# Binder edits at a charged site on bacterial dTDP-4-dehydrorhamnose 3,5-epimerase

This site on bacterial dTDP-4-dehydrorhamnose 3,5-epimerase posed a problem of mixed chemistry: arginine-bearing strands lay beside aromatic, amide and acidic side chains. A binder had to cover this surface while compensating for the water displaced from its polar groups.

Target sequence: MSKLVPKIISGGNYTDKRGQLEFYNEFNMSPIKRVYFTTHFDTNVTRAWQGHSIESRWFNCVKGSFIVKLVEIDDWENPSDNLKVYEYELSANKQEILYIPNGFANGFKALENNAKLMIMSNYGFNEIENDQIRFDQNNWAKWDKN

Starting 75-residue minibinder: GGPTAAEFPGMSLAELKALLARLEARLARNLKKVEESDKRYEEQGDSDADDEPYEEKHMSQATIAEVKALIAEKQ

The predicted pose of the binder on its target:
């Protein structure tokens, strides 16, 4: 019944004349064992498709915005040509963390110059190897190569 | 699957040498991925740059250096 699907974990903010506090009180951080950031200097870079059969990922846009596309992989060695594409727009103006269960491939592209994405995993470097399965970026979705 | 960095100091010399061999093999496989990523970008202008192999390279090199230091200490 409870199938693991991608979802948005929503946060909140508080703003006054000093600035803005942003928080994610519903985010369970216990599984997180690795974090890194990637910056796209312009909107021409596409990173697709990055598949993970064992690890899960959490994405948070910390500057600018990204379009993120996900597909659930049916066969890791020979996936179908017509998989359903989930789409999410992540923006630094929204307190949203995209949860991506294991079994999905992801791709993303910046919608603004100098956009920065925080990427988290539930596996550390020494806990996993060979869980980065690549597929051609032209599979399943178009990325508007501007 | 492998030991964490906190476990390294408690490992025997034989265990550390076996771990080092495995880590070096992993780094060699990762360096091929880095080379392939560089070639795709340079030859095709392909924007499908993969930054995960570069993070793994850094972590592999740091871990190998730590394990080598422990091996030297126990010899």
């Amino acid at each position: 019944m409870s199938k693991l699907v991608p979802k948005i974990i929503s946060g909140g903010n508080y703003t006054d004349k000093r600035g803005q506090l942003e928080f994610y009180n519903e985010f369970n951080m216990s599984p997180i064992k690795r974090v890194y950031f990637t910056t796209h200097f312009d909107t021409n870079v596409t990173r697709a498709w990055q598949g993970h059969s064992i690890e899960s990922r959490w994405f948070n846009c910390v500057k600018g915005s990204f379009i993120v596309k996900l597909v659930e992989i049916d066969d890791w060695e020979n996936p179908s040509d017509n998989l359903k594409v989930y789409e999410y727009e992540l923006s630094a103006n929204k307190q949203e963390i995209l949860y991506i269960p294991n079994g999905f491939a992801n791709g993303f592209k910046a919608l603004e110059n100098n956009a920065k994405l925080m990427i988290m995993s539930n596996y550390g470097f020494n806990e996993i190897e060979n869980d980065q399965i690549r597929f051609d970026q032209n599979n399943w979705a178009k990325w508007d190569k501007n | 699957g492998g030991p964490t960095a906190a476990e390294f100091p408690g490992m025997s010399l034989a265990e550390l040498k076996a771990l080092l061999a495995r880590l070096e093999a992993r780094l060699a496989r990762n360096l091929k991925k880095v080379e392939e990523s560089d070639k795709r970008y340079e030859e095709q202008g392909d924007s499908d740059a993969d930054d995960e192999p570069y993070e793994e390279k850094h972590m592999s090199q740091a871990t190998i250096a730590e394990v080598k230091a422990l091996i030297a200490e126990k010899q």

All structures and binding effects described here were computed, and none was measured. Each candidate was made from, and compared with, the best binder so far, called the working design.

## 1. Arg29 to Lys and Lys33 to Leu

In binder helix 2, Arg29 formed a salt bridge with target Glu129, and Lys33 grazed target Asn130. Predicted binding was essentially unchanged, and the starting design stayed. Lys29 lost the bridge while Leu33 rested against target Gln132, changes that may have offset each other.

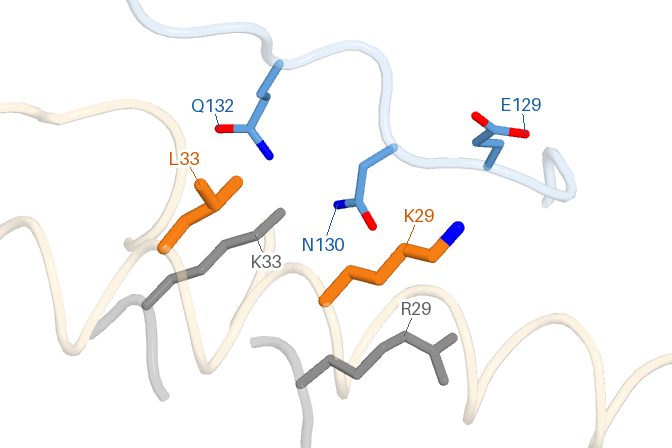
Arg29 to Lys and Lys33 to Leu are shown with target Glu129, Asn130 and Gln132, with old side chains gray, new ones orange and target residues blue. The close-ups each come from a single predicted structure, whose polar contacts are dashed; the text counts only contacts that most of the models share.

## 2. Met59 to Trp

Met59, in binder helix 3, lay against target Phe125. The calculation strongly favored the edit, which entered the working design. Trp59 contacted both Phe125 and Asn126 of the target, suggesting that its broad ring covered this patch better than flexible methionine.

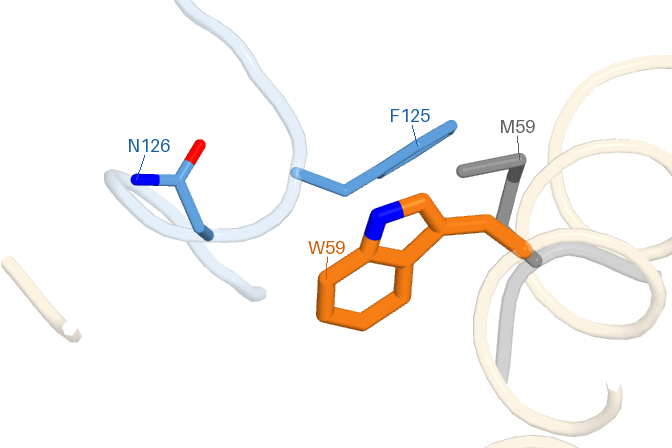
Met59 to Trp is shown with target Phe125 and Asn126.

## 3. Arg26 to Met and Glu55 to Asp

Binder Arg26, in helix 2, hydrogen-bonded to the target backbone at Phe125 and Ile128. Binder Glu55, in helix 3, paired with target Arg34 and touched Tyr36 and Phe125. The candidate scored far below the working design. It could not be placed reliably on the target, so the structural cause remained unknown.

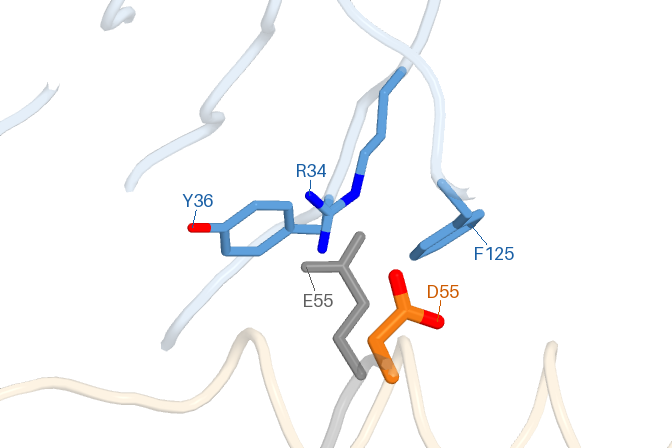
Glu55 to Asp is shown with target Arg34, Tyr36 and Phe125.

## 4. Gly2 to Tyr and Asp46 to Gly

The backbone of binder Gly2 bonded to target Asn126, while Asp46, in the binder loop before helix 3, touched target Val45. Predicted binding was stronger, and both edits were kept. Tyr2 added packing against Asn126, and binder Ala49 gained a backbone bond to target Thr46. Either the added surface or a more flexible loop could have helped.

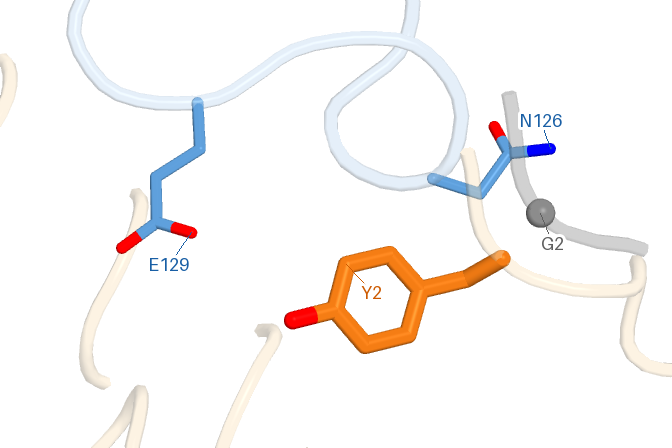
Gly2 to Tyr is shown with target Asn126 and Glu129.

## 5. Asp48 to Gly

Binder loop residue Asp48 formed a salt bridge with target Arg134 and touched Gln137. The candidate scored about level with the working design and was not adopted. The Gly48 backbone bonded to target Thr46 and Arg134, perhaps making up for the lost bridge.

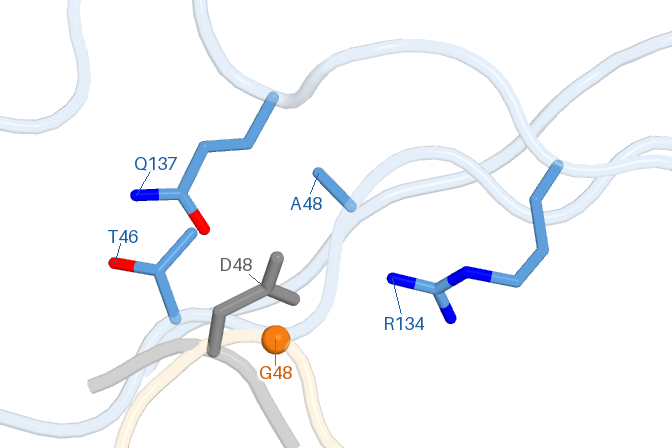
Asp48 to Gly is shown with target Thr46, Ala48, Arg134 and Gln137.

## 6. Lys33 to Ile and Asp48 to Ala

Binder Lys33 hydrogen-bonded to target Asn130, and Asp48 paired with target Arg134. Predicted binding was much weaker. The binder adopted a different pose, with Ile33 against target Arg134, Phe135 and Asp136, and Ala48 lacking a stable partner. Removing both polar contacts may have unsettled the original placement.

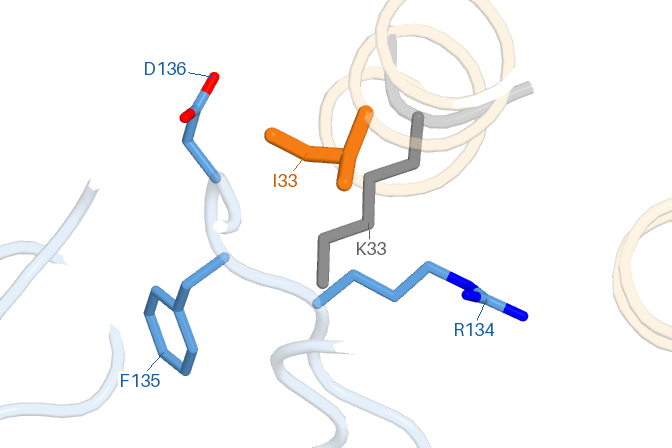
Lys33 to Ile is shown with target Arg134, Phe135 and Asp136, with the old binder laid onto the new pose.

## 7. Gly1 to Asn and Glu55 to Leu

Binder Gly1 skimmed target Asn126, while Glu55 bridged to target Arg34 and lay against Tyr36 and Phe125. The pair was expected to enhance affinity and was carried forward. Asn1 made only glancing contacts. Leu55 gave up the bridge but kept both aromatic neighbors and removed a close like-charge pairing with binder Glu52. That offered a plausible explanation, although neither edit was tested alone.

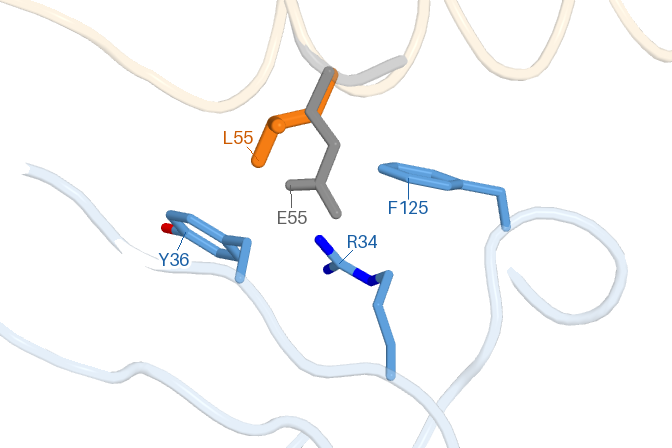
Glu55 to Leu is shown with target Arg34, Tyr36 and Phe125.

## 8. Tyr2 to Leu and Glu52 to Arg

Binder Tyr2 contacted target Asn126. Glu52, in binder helix 3, formed salt bridges with target Arg34 and Arg57 and hydrogen-bonded to Tyr36. The calculation showed no clear preference, so the working design stood. Leu2 preserved the Asn126 contacts. Arg52 sat near both target arginines but reached the target's own Glu55 and its backbone at Ile128 and Glu129, possibly balancing the repulsion.

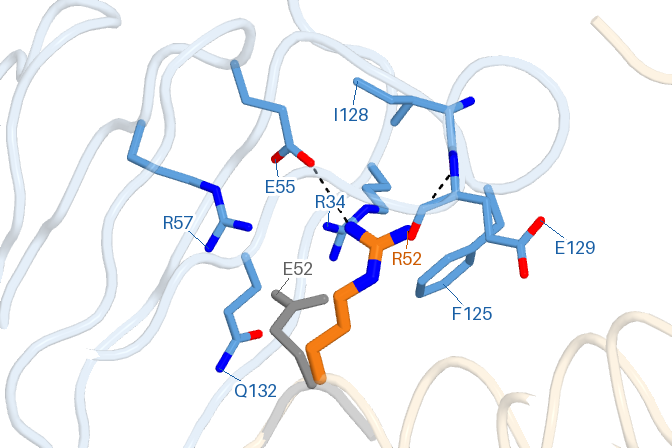
Glu52 to Arg is shown with target Arg34, Glu55, Arg57, Phe125, Ile128, Glu129 and Gln132.

## 9. Ser47 to Leu and Asp48 to Ala

In the binder loop, Ser47 shared a backbone bond with target Thr46, and Asp48 bridged to target Arg134. Predicted affinity hardly moved, and neither edit was kept. Leu47 retained the backbone bond and added contact with target Asn44, while Ala48 lost the bridge, which again appeared dispensable.

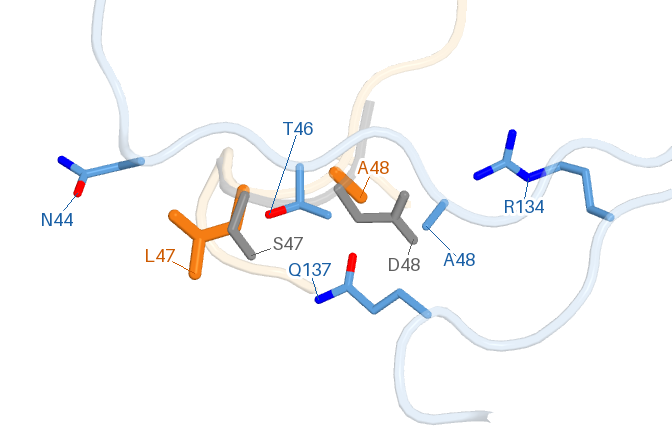
Ser47 to Leu and Asp48 to Ala are shown with target Asn44, Thr46, Ala48, Arg134 and Gln137.

## 10. Arg26 to Ala and Ala49 to Leu

Binder Arg26 bonded to the backbone of target Phe125 and Ile128, while loop residue Ala49 contacted target Thr46 and Arg47. The calculation disfavored this candidate. Leu49 reached target Val45, but Ala26 only brushed target Glu129. Losing the arginine's hydrogen bonds probably outweighed any new packing.

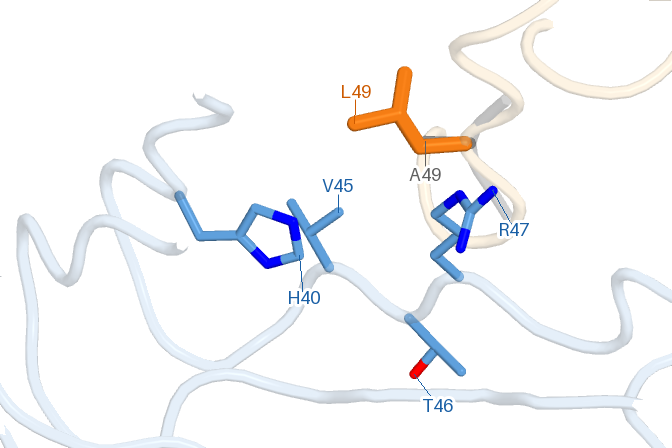
Ala49 to Leu is shown with target His40, Val45, Thr46 and Arg47.

## 11. Arg26 to Phe and Glu56 to Asp

Besides making its backbone bonds, binder Arg26 touched target Glu129. Glu56, in binder helix 3, lay against target Phe125, close to the like charge of Glu129. The edits were expected to reduce affinity sharply. Phe26 still touched Glu129, but its ring could not donate those hydrogen bonds. The shorter Asp56 left Phe125 and bonded to target Gln132. Either loss could have contributed.

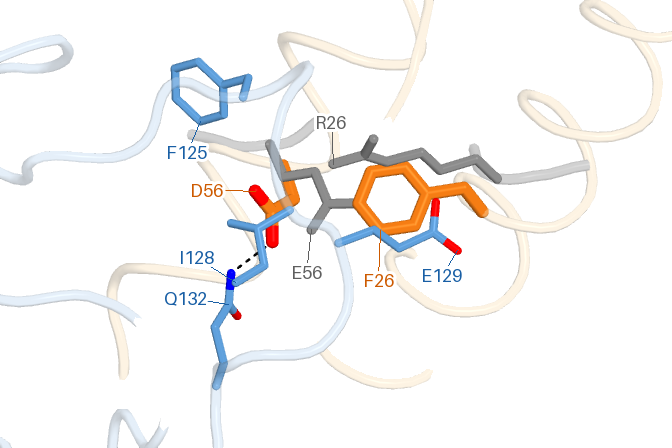
Arg26 to Phe and Glu56 to Asp are shown with target Phe125, Ile128, Glu129 and Gln132.

## 12. Lys33 to Arg and Asp48 to Gly

Binder Lys33 still bonded to target Asn130, and Asp48 to target Arg134. This candidate scored above the working design and replaced it. Arg33 lay against Asn130, and Gly48 made little contact. Nearby, the backbones of binder Gly46 and Ala49 gained bonds to target Arg47. Since Gly48 alone had been neutral in an earlier design, the gain may have required Arg33 or the combination.

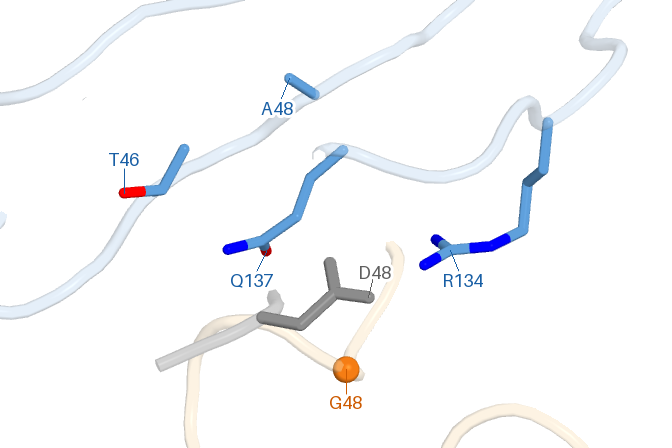
Asp48 to Gly is shown with target Thr46, Ala48, Arg134 and Gln137.

## 13. Tyr41 to Phe and Asp50 to Pro

Tyr41, in binder helix 2, had no persistent target partner, whereas loop residue Asp50 hydrogen-bonded to target Gln132 and bridged to Arg134. Predicted binding was weaker. Phe41 also lacked a partner, and Pro50 lost both polar interactions, making it the likelier cause.

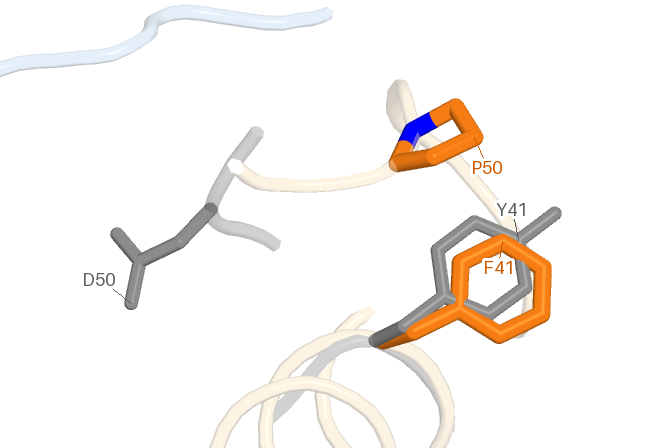
Asp50 to Pro and Tyr41 to Phe are shown with the old binder laid onto the new pose and no target residue near enough to draw.

## 14. Glu56 to Gln

Binder Glu56 touched target Phe125 and sat near the negative charge of Glu129. Neutralizing it was disfavored by the calculation. Gln56 kept the Phe125 contact and bonded to the Glu129 backbone, but binder Arg26 lost its bond to target Ile128. The acid may have helped position that arginine.

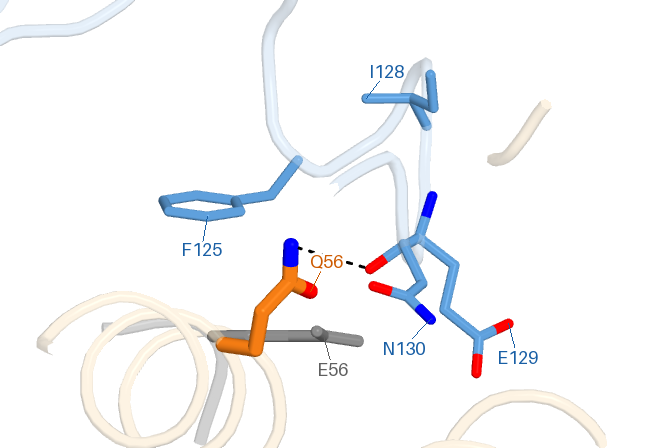
Glu56 to Gln is shown with target Phe125, Ile128, Glu129 and Asn130.

## 15. Arg26 to Lys and Glu56 to Gln

Binder Arg26 and Glu56 both engaged the target segment from Phe125 to Glu129. The candidate scored below the working design. Gln56 bonded to the backbone of target Ile128, but Lys26 made neither of arginine's backbone bonds despite its positive charge. Because Gln56 alone was also disfavored, lysine's share of the loss was uncertain.

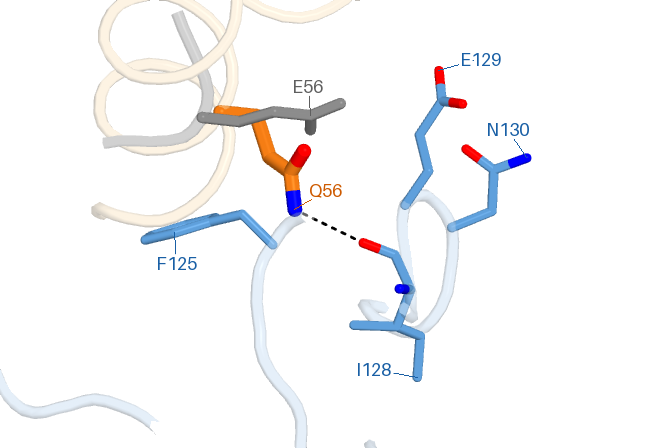
Glu56 to Gln is shown with target Phe125, Ile128, Glu129 and Asn130.

## 16. Glu52 to Tyr

Binder Glu52 paired with target Arg34 and Arg57 and bonded to Tyr36. The edit was expected to reduce affinity. Tyr52 contacted target residues including His52, Phe125 and Gln132, and hydrogen-bonded to target Glu55 and the Asp131 backbone. Unlike glutamate or arginine here, it formed no salt bridge, which may explain the difference.

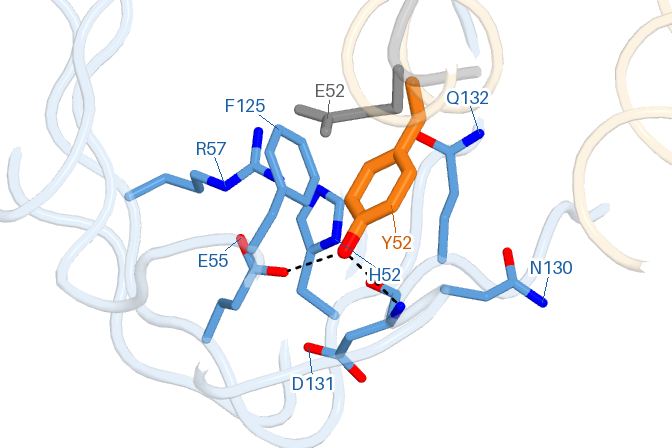
Glu52 to Tyr is shown with target His52, Glu55, Arg57, Phe125, Asn130, Asp131 and Gln132.

## 17. Asn1 to Gly and Asp50 to Pro

Binder Asn1 grazed target Asn126 and Glu127, while Asp50 engaged target Gln132 and Arg134. Predicted binding weakened. Gly1 remained peripheral, and Pro50 touched Arg134 without a charge to pair with it. Both candidates carrying Pro50 fell behind, suggesting a cost from losing the acid or stiffening the loop.

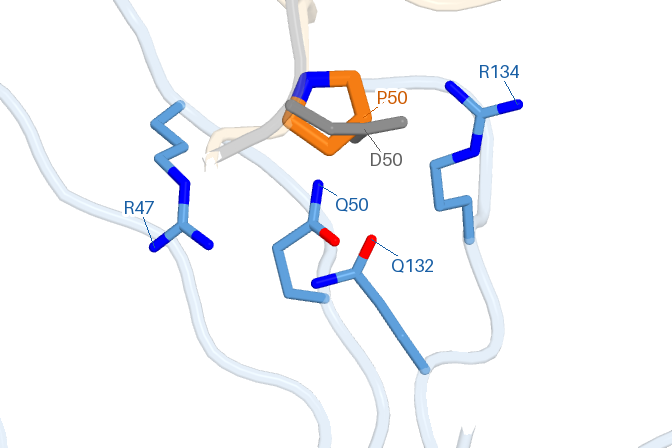
Asp50 to Pro is shown with target Arg47, Gln50, Gln132 and Arg134.

## The final design and the site's preferences

Candidate 12 was the best overall and scored far above the start. It carried Asn1, Tyr2, Arg33, Gly46, Gly48, Leu55 and Trp59.

Final sequence: NYPTAAEFPGMSLAELKALLARLEARLARNLKRVEESDKRYEEQGGSGADDEPYLEKHWSQATIAEVKALIAEKQ

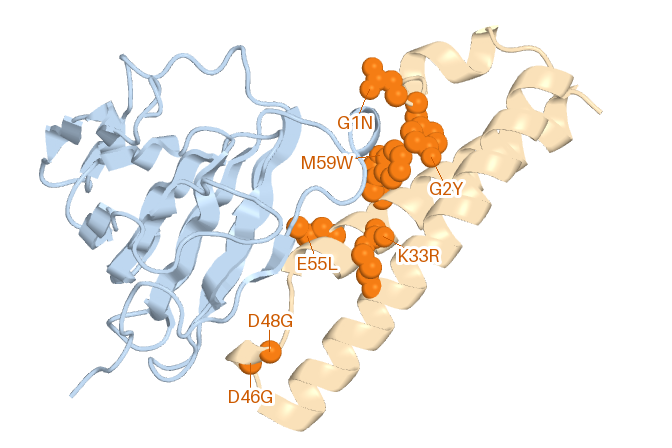
The final complex is shown with the target pale blue, the binder pale orange and side chains that differ from the start as orange spheres.

The predictions favored nonpolar cover for the target's aromatic residues, most clearly binder Trp59 against target Phe125. Leu55, introduced with another edit, covered target Tyr36 and Phe125. Tyrosine or leucine at binder position 2 could lie against target Asn126.

Around this patch, the calculation favored designs with binder Arg26 bonded to the target backbone, glutamate at 56, Arg33 against target Asn130, and Asp50 paired with target Arg134. Binder position 52 appeared to need a salt-bridging side chain, with glutamate matching target Arg34 and Arg57. Glycines at binder positions 46 and 48 suited a loop that made many of its contacts through its backbone.

The predictions argued against glutamine at binder position 56 and tyrosine at 52. Paired edits also cautioned against replacing Arg26, placing proline at 50, or combining Ile33 with Ala48.